Q: The target is a stress-response A/B barrel domain-containing protein from Pentapetalae.

Target sequence: MAEQWVSPPMQICTSPYIEMQILSNKGETNESDPFRSWSVITNGFKHLVVVKFKEDVVVEEILKGMEKLVSEVDAVKSFEWGQDIESQEMLRQGYTHAFLMTFEKKEDYTAFTSHPSHIEFSATFVTAIDKFVVLDFPSVLAKSPA

Starting minibinder: NNEDEEDLKADEEDERKEMIIMYMLHILRQALEVAREELASGEGSEDDEDKIRYREDRRSRLERKLRKVRKRMAKRKRRRLKNLQ

A model of the two together, with the target as the first chain:
């Protein structure tokens, strides 16, 4: 895609979530303002991978390897994945699977990515994919559970 | 025409290679940074030095491949721009 969608105006020289966290935590906001809480509702750190596998890949074997990797790295708080069943081809742009790992904090994500098991798995994983997108982000809880 | 289609396919494959190489380099560079910090603080082991050398070699090979891929793409782009003049 030649043009990238630009997100709403956020600070470009610092992490947006860190700047908003600092503003919320300074105590400059009135404690009686019950709606200034979005910046204190971070729900850990997320590693999202969206992929299209090559045609000849046995996806079950990749999934087994990924589950084994997660079991070897205590830093991973949770892992879930799914195959798309609802999106039209044009909207999903050929991607078929999503993998989501949750870490309690950024340092846990770094421990995972630098873990020897992850390095070796990733070398195999990239041979199985046609294309992929990776997003690594602090999670913001915008709707509280009921 | 057939030549334009071949160039498009070559560009798409090189862009895929570039993305994969950059992903693996990101992982290797991050792992090397952590391992070096652990050695400097005394938390690492002597066996980790051999693993660091191995990963530095992998990183260097990928960096060479990345330069080749980028040079190839830049050469095709310069050729197309020259042909338009």
């Amino acid at each position: 895609m030649a043009e990238q969608w630009v997100s709403p105006p956020m600070q470009i020289c610092t992490s947006p979530y860190i700047e908003m966290q600092i503003l919320s935590n300074k105590g400059e906001t009135n404690e009686s303002d019950p709606f200034r809480s979005w910046s204190v509702i971070t729900n850990g750190f997320k590693h999202l991978v969206v992929v299209k596998f090559k045609e000849d890949v046995v996806v079950e074997e990749i999934l087994k390897g990924m589950e084994k990797l997660v079991s070897e790295v205590d830093a991973v708080k949770s892992f879930e994945w799914g195959q798309d069943i609802e999106s039209q081809e044009m909207l999903r742009q050929g991607y078929t699977h999503a993998f989501l790992m949750t870490f309690e904090k950024k340092e846990d994500y770094t421990a995972f990515t630098s873990h020897p098991s992850h390095i070796e798995f990733s070398a195999t994983f990239v041979t199985a994919i046609d294309k992929f997108v990776v997003l690594d982000f602090p999670s913001v809880l915008a709707k509280s559970p009921a | 025409n057939n030549e334009d289609e071949e160039d498009l396919k070559a560009d798409e494959e090189d862009e895929r290679k570039e993305m994969i190489i950059m992903y693996m380099l990101h992982i290797l560079r991050q792992a090397l940074e952590v391992a070096r910090e652990e050695l400097a603080s005394g938390e690492g082991s002597e066996d980790d030095e051999d693993k660091i050398r191995y990963r530095e070699d992998r990183r260097s090979r990928l960096e060479r491949k990345l330069r080749k891929v980028r040079k190839r793409m830049a050469k095709r782009k310069r050729r197309r721009l020259k042909n338009l003049q």

A: Every structure and binding outcome here is computed, not measured.

Q: The first mutant is p.Ile20Val, in the binder's first helix, where Ile20 rests against target Val126. What happens?

A: The swap is predicted to boost binding, and this mutant becomes the incumbent. Val20 still meets target Val126, so a smaller branched hydrophobe may simply fit more comfortably.

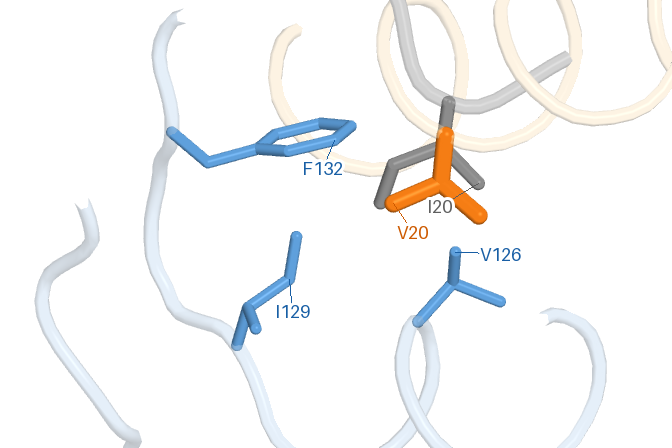
Binder swap p.Ile20Val beside target Val126, Ile129 and Phe132, with the old side chain gray, the new orange and target residues blue. Only one of the repeated predictions is pictured each time, with dashes for its possible hydrogen bonds; the text goes by what most predictions agree on, which may be fewer bonds.

Q: What about p.Lys51Arg, p.Arg76Val and p.Arg78Ala, at second-helix positions without steady target contact?

A: Predicted binding is essentially unchanged, so the incumbent stays. The replacements don't engage the target either.

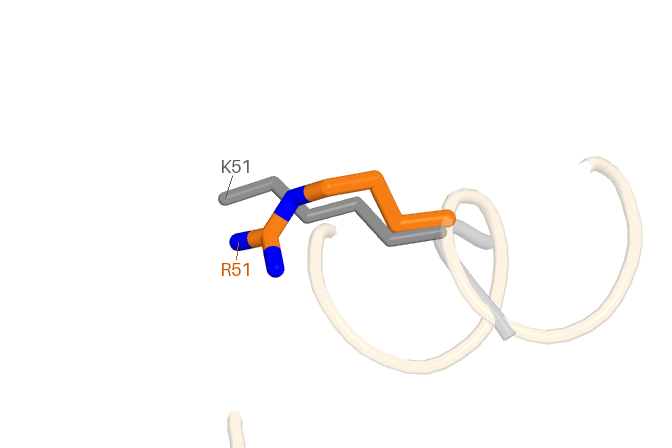
Binder swap p.Lys51Arg, with no target residue near enough to draw.

Q: Take p.Met24Ala, p.Gln30Lys and p.Ala31Gly. Met24 covers target Ser122, Ala123 and Val126, Gln30 grazes target Tyr109, Thr113 and Ser114, and Ala31 meets that same serine.

A: This mutant is predicted to bind far more weakly, with no reliable placement on the target. Lost methionine packing and a helix-loosening glycine are both plausible causes.

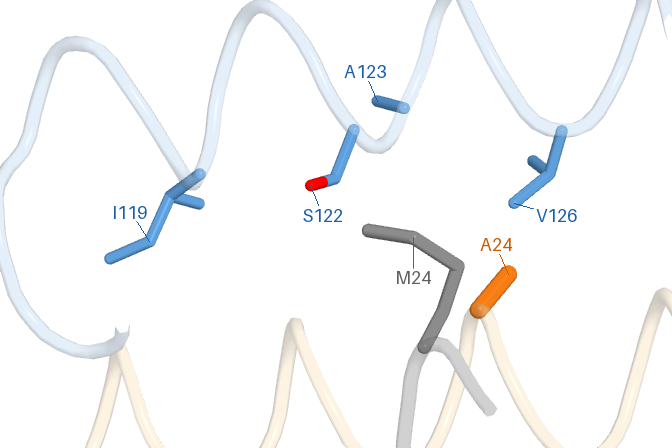
Binder swap p.Met24Ala near target Ser122, Ala123 and Val126.

Q: And p.Arg16Ala, p.Ile27Leu and p.Gln30His? Arg16 lies against target Lys54 and Asp130 and hydrogen-bonds to the target's Val126 backbone. Ile27 contacts target His118, while Gln30 touches only lightly.

A: Together they are predicted to diminish binding sharply. The binder's position becomes uncertain, perhaps because alanine cannot supply arginine's hydrogen bond.

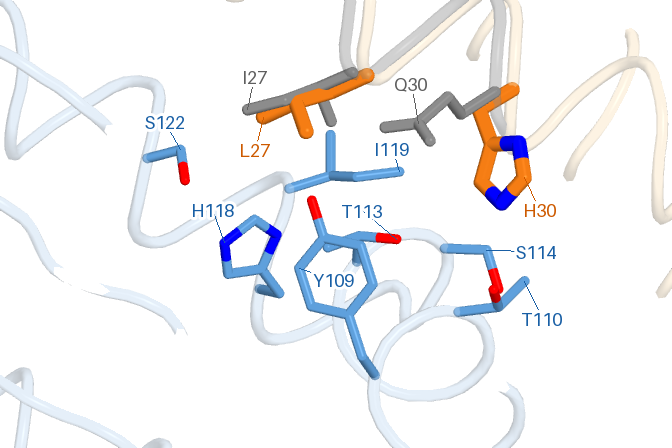
Binder swaps p.Ile27Leu and p.Gln30His near target Thr113, Ser114 and His118.

Q: Consider p.Met19Ala, p.Val20Glu, p.Arg55Glu and p.Arg58Lys. Met19 sits on target Lys131 and Phe132, Val20 on target Val126. Arg55 brushes target Pro116 and Ile119, and Arg58 forms a salt bridge with target Glu120.

A: Much weaker binding is predicted. The salt bridge disappears, Ala19 retains only target Phe132, and Glu20 presses a charge against hydrophobic target Val126, which is probably costly.

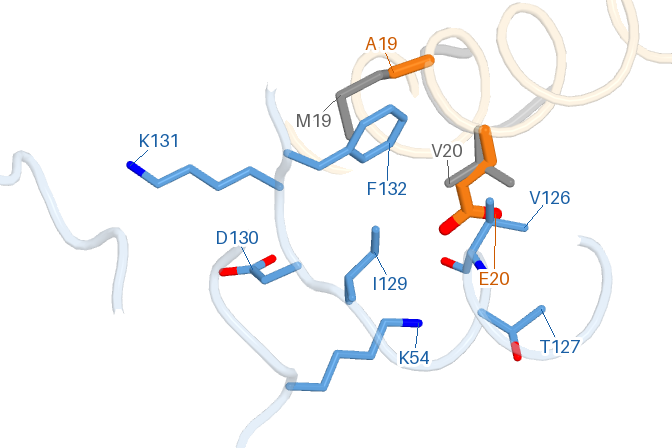
Binder swaps p.Val20Glu and p.Met19Ala near target Val126, Lys131 and Phe132.

Q: How do p.Leu25Ile, p.Ala35Leu, p.Leu39Val and p.Arg55Tyr fare? Among the old residues, only Arg55 reaches the target, lightly, at Pro116 and Ile119.

A: The mutant is predicted to bind more tightly and takes over as the incumbent. The binder shifts, and both Tyr55 and Ile27 settle against target Ile119. An aromatic ring plausibly suits that nonpolar side chain, though the other swaps may contribute indirectly.

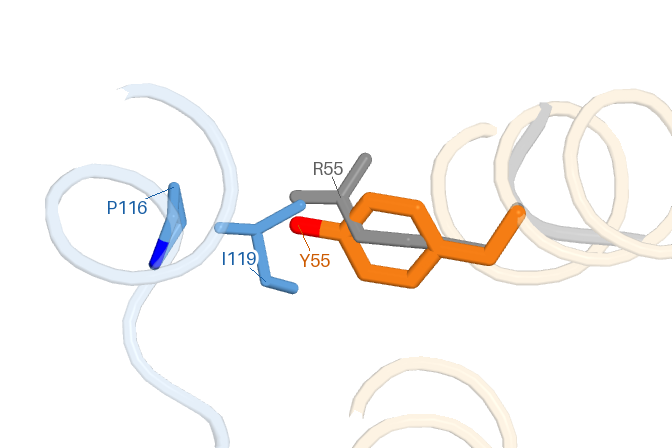
Binder swap p.Arg55Tyr near target Pro116 and Ile119, with the old binder overlaid on the new pose.

Q: Next come p.Val20Ala, p.Leu28Ala, p.Gln30Val and p.Leu62Arg. Val20 now contacts target Val126 and Ile129, Leu28 skims target Ile119, Gln30 skims target Tyr109 and Thr113, and Leu62 has no steady partner.

A: They are predicted to diminish binding. Val30 gains target Thr110 and Thr113, but Ala20 loses target Ile129, and binder Arg16 trades its backbone hydrogen bonds for a salt bridge to target Asp130. Alanine may be too small at position 20.

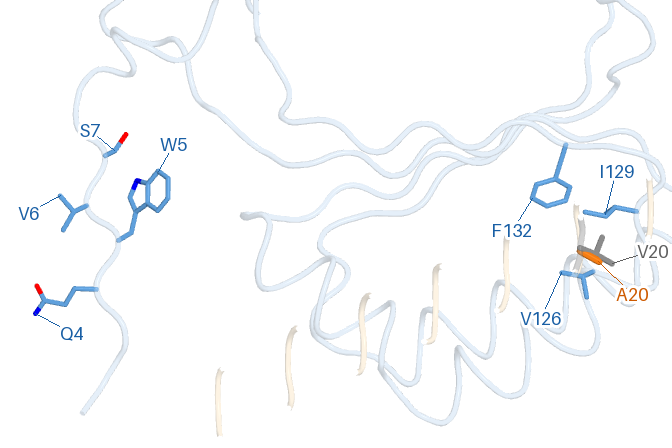
Binder swap p.Val20Ala near target Val126, Ile129 and Phe132.

Q: What of p.Glu18Phe, p.Tyr23Phe, p.Leu28Val and p.Leu62Ala? Tyr23 lies on target Val126 and Phe132, Leu28 brushes target Ile119, and the others make no lasting contact.

A: The prediction is for far weaker binding. Phe23 keeps both partners and adds target Ser122, while the shifted binder loses packing on target Lys131 and Ser114. The contacts don't single out a cause.

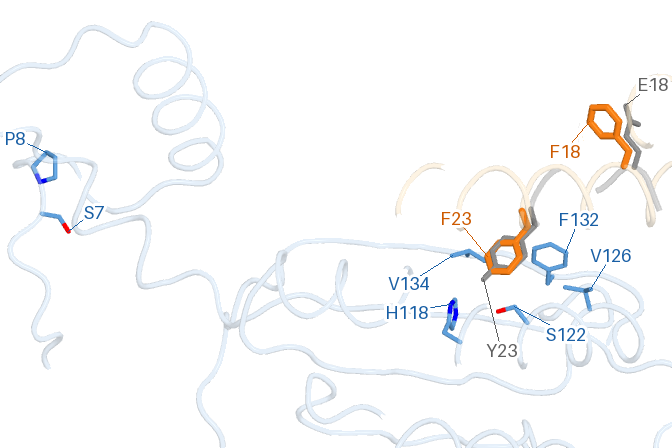
Binder swaps p.Tyr23Phe and p.Glu18Phe near target Ser122, Val126 and Phe132.

Q: Suppose p.Arg16Val, p.Lys17Tyr and p.His26Met come together. Only Arg16 has steady contacts, including hydrogen bonds to the target backbone at Val126 and Ile129.

A: That is predicted to diminish binding greatly. Val16 touches just target Asp130, and its side chain cannot donate hydrogen bonds, a likely reason for the loss.

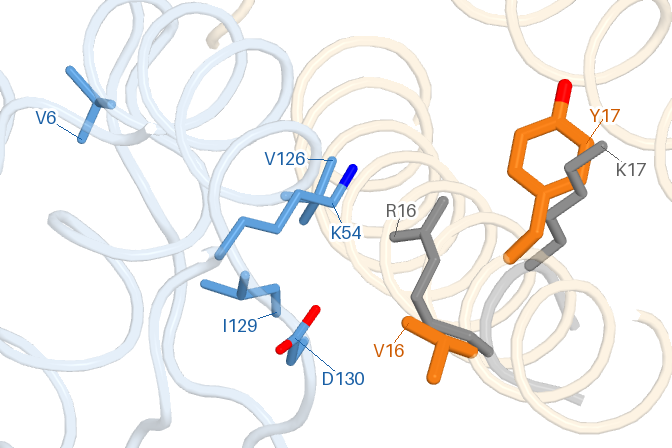
Binder swaps p.Arg16Val and p.Lys17Tyr near target Val126, Ile129 and Asp130.

Q: And p.Lys17Phe, p.Ile21Ser, p.His26Gln and p.Ile27Met? Of these, Ile27 alone engages the target, at His118 and Ile119.

A: This mutant is predicted to bind more weakly. Met27 adds target Ser122, but binder Arg16 moves its hydrogen bonding from target Val126 and Ile129 to Asp130, possibly a poorer arrangement.

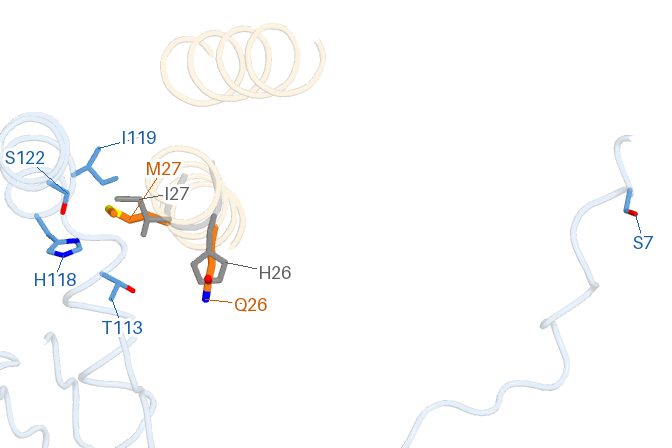
Binder swaps p.Ile27Met and p.His26Gln near target His118, Ile119 and Se122.

Q: What follows from p.Met24Gln, p.Ile25Leu and p.Arg61Tyr? Met24 spans target Ser122, Ala123 and Val126, while the others lack stable contacts.

A: The trio is predicted to diminish binding severely. Gln24 keeps only target Val126. Its polar amide probably suits this patch less well than methionine's hydrophobic tip.

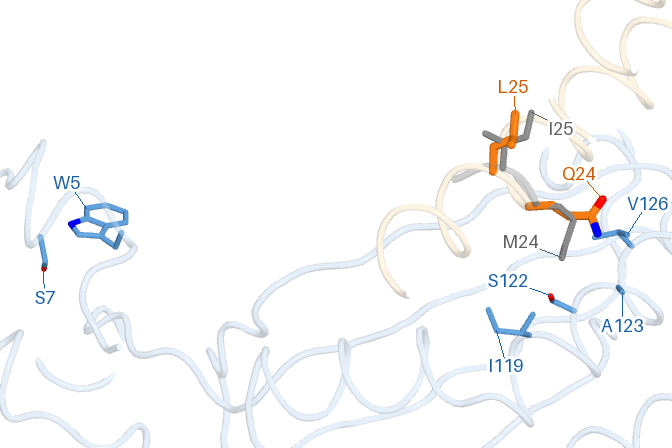
Binder swaps p.Met24Gln and p.Ile25Leu near target Ser122, Ala123 and Val126.

Q: Now p.Lys17Tyr, p.Tyr23Glu and p.Leu62Val. Only Tyr23 holds the target, at Val126 and Phe132.

A: The mutant is predicted to bind much more weakly. It docks differently, with Tyr17 on target Ser122 and Ala123, and Glu23 near the like charge of target Asp136. Replacing a ring with a carboxylate likely undoes the original hydrophobic fit.

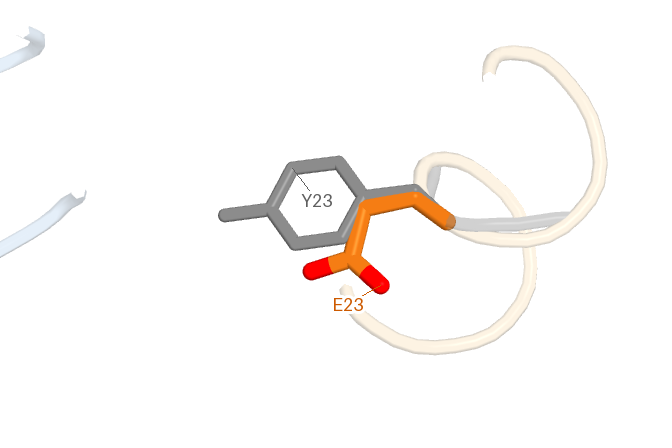
Binder swap p.Tyr23Glu, with the old binder overlaid on the new pose and no target residue near enough to draw.

Q: How about p.Lys17Gly, p.Glu18Lys, p.Leu28Thr and p.Tyr55Arg? Tyr55 rests on target Ile119, Leu28 grazes it, and the other two have no steady partners.

A: A large drop in binding is predicted. Arg55 only skims target Ile119, Thr28 loses it, and binder Arg16 gives up its backbone hydrogen bonds. Thinner packing and a glycine within the helix could both matter.

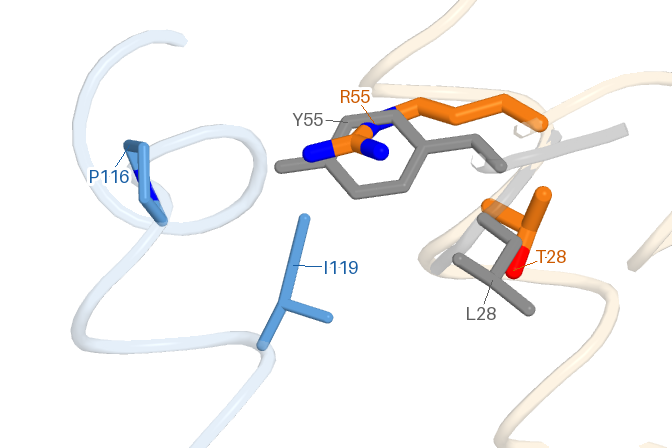
Binder swaps p.Tyr55Arg and p.Leu28Thr near target Pro116 and Ile119.

Q: What does p.Arg16Asp do alone? Arg16 bonds to the target backbone at Val126 and Ile129 and lies against target Asp130 and the similarly charged Lys54.

A: This single swap is predicted to diminish binding drastically. Asp16 merely brushes target Asp130 and Lys131, and binder Met19 and Tyr23 lose packing too. Arginine's reach and hydrogen bonds apparently outweigh any repulsion from target Lys54.

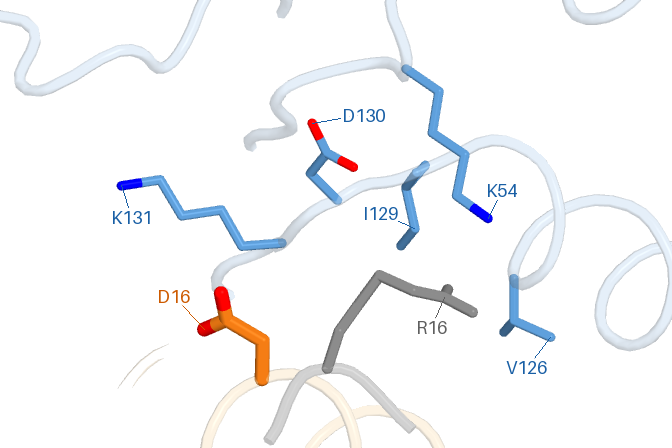
Binder swap p.Arg16Asp near target Lys54, Val126, Ile129 and Asp130.

Q: Take p.Met24Leu, p.Tyr55Ala, p.Arg61Gln and p.Leu62Glu. Met24 covers target Ser122, Ala123 and Val126, Tyr55 covers target Ile119, and the rest have no regular contact.

A: These are predicted to diminish binding markedly. Leu24 misses target Val126, Ala55 loses its partner, and binder Arg16's backbone bonds vanish. The shorter side chains may leave the hydrophobic surface poorly covered.

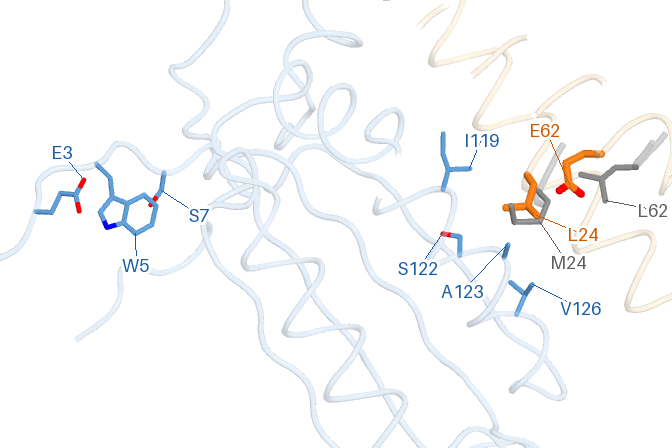
Binder swaps p.Met24Leu and p.Leu62Glu near target Ile119, Ser122, Ala123 and Val126.

Q: And p.Lys51Arg by itself, where Lys51 has no steady target contact?

A: Predicted binding stays about level, and the incumbent remains. Arg51 only grazes target Pro116, presumably too lightly to matter.

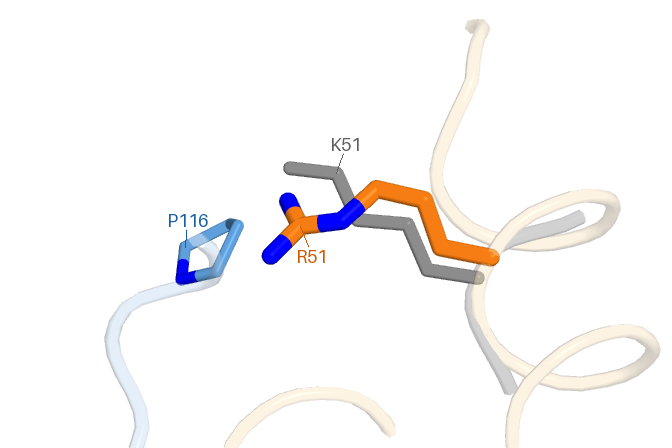
Binder swap p.Lys51Arg beside target Pro116.

Q: Consider p.Met24Arg, p.Ile27Phe, p.Tyr55Leu and p.Arg58Val. Met24 lies across target Ser122, Ala123 and Val126, and Ile27 on target His118 and Ile119. Tyr55 also meets that isoleucine, while Arg58 brushes it and target Ala123.

A: The combination is predicted to bind far more weakly. Phe27 reaches target His47 and Thr113, but target Ile119 is left with little cover, and Arg24 brings charge onto target Ala123 and Val126. Either change could hurt.

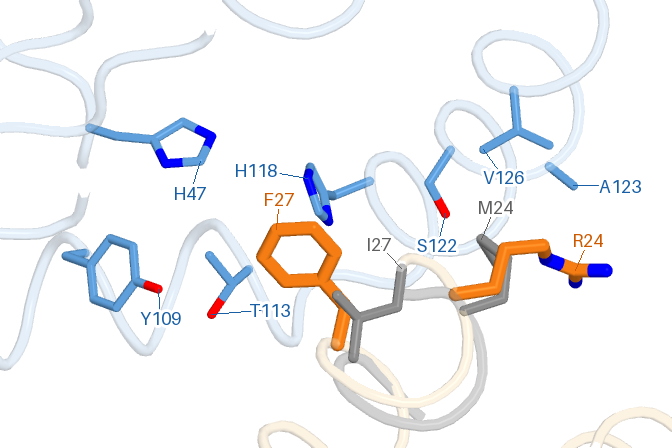
Binder swaps p.Met24Arg and p.Ile27Phe near target His47, His118, Ala123 and Val126.

Q: What about p.Ile27Leu, p.Asp47Glu and p.Lys51Arg? Ile27 contacts target His118 and Ile119, while neither of the others holds the target.

A: The set is predicted to boost binding, making this mutant the incumbent. Leu27 keeps target His118, Glu47 stays free, and Arg51 now packs against target Pro116. Since p.Lys51Arg alone changed little, its companions probably matter, perhaps by adjusting how the helices sit.

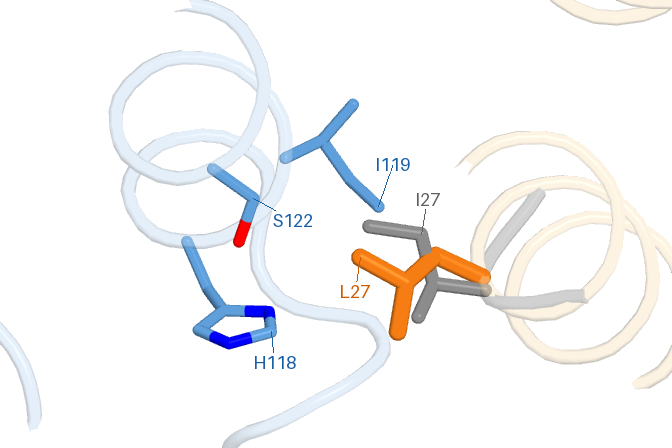
Binder swap p.Ile27Leu near target His118, Ile119 and Ser122.

Q: And p.Arg16Ala, p.Tyr23Met, p.Leu27Val and p.Arg51Pro? On the target, Arg16 bonds to the Val126 and Ile129 backbone, Tyr23 meets Val126 and Phe132, Leu27 meets His118, and Arg51 meets Pro116.

A: Binding is predicted to be much weaker. Met23 and Val27 keep those partners, but Ala16 loses the hydrogen bonds, a likely cost. Pro51 leaves target Pro116 and may distort its own helix.

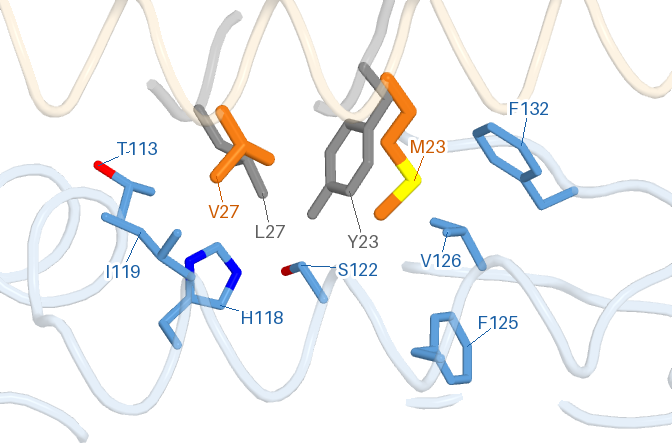
Binder swaps p.Tyr23Met and p.Leu27Val near target His118, Val126 and Phe132.

Q: Which design is best overall?

A: The incumbent, carrying p.Ile20Val, p.Leu25Ile, p.Ile27Leu, p.Ala35Leu, p.Leu39Val, p.Asp47Glu, p.Lys51Arg and p.Arg55Tyr. It is predicted to bind far more tightly than the start, with a confidently modelled interface.

Final sequence: NNEDEEDLKADEEDERKEMVIMYMIHLLRQALEVLREEVASGEGSEEDEDRIRYYEDRRSRLERKLRKVRKRMAKRKRRRLKNLQ

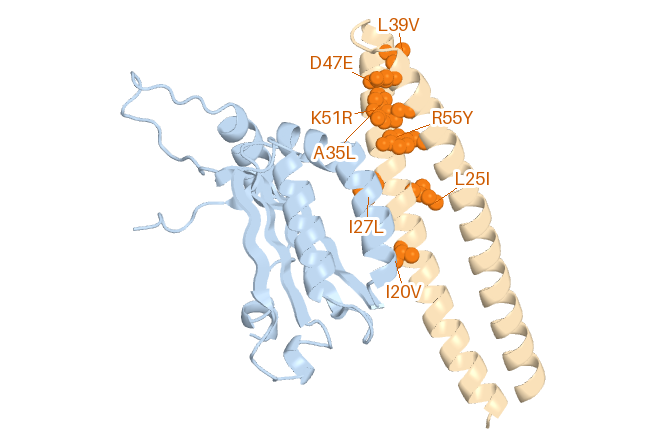
The final complex, with the target pale blue, the binder pale orange and side chains that differ from the start as orange spheres.

Q: What does this target want from a binder?

A: The predictions favor arginine at binder position 16, bonding to the target backbone at Val126 and Ile129. Beside it they favor a largely hydrophobic helix face: Met19 and Tyr23 on target Phe132, compact Val20 on target Val126 and Ile129, Met24 across target Ser122, Ala123 and Val126, and Leu27 on target His118. Binder Ala31 and Val34 extend that face to target Ser114.

On the second helix, the favored design puts Tyr55 on target Ile119, Arg51 on target Pro116 and Arg58 in a salt bridge with target Glu120. Only the choices at 16 and 20 have support from single swaps, so the rest are less certain. The predictions argue against shortening Arg16, replacing Met24, placing charges at 20 or 23, and putting glycine or proline within the helices.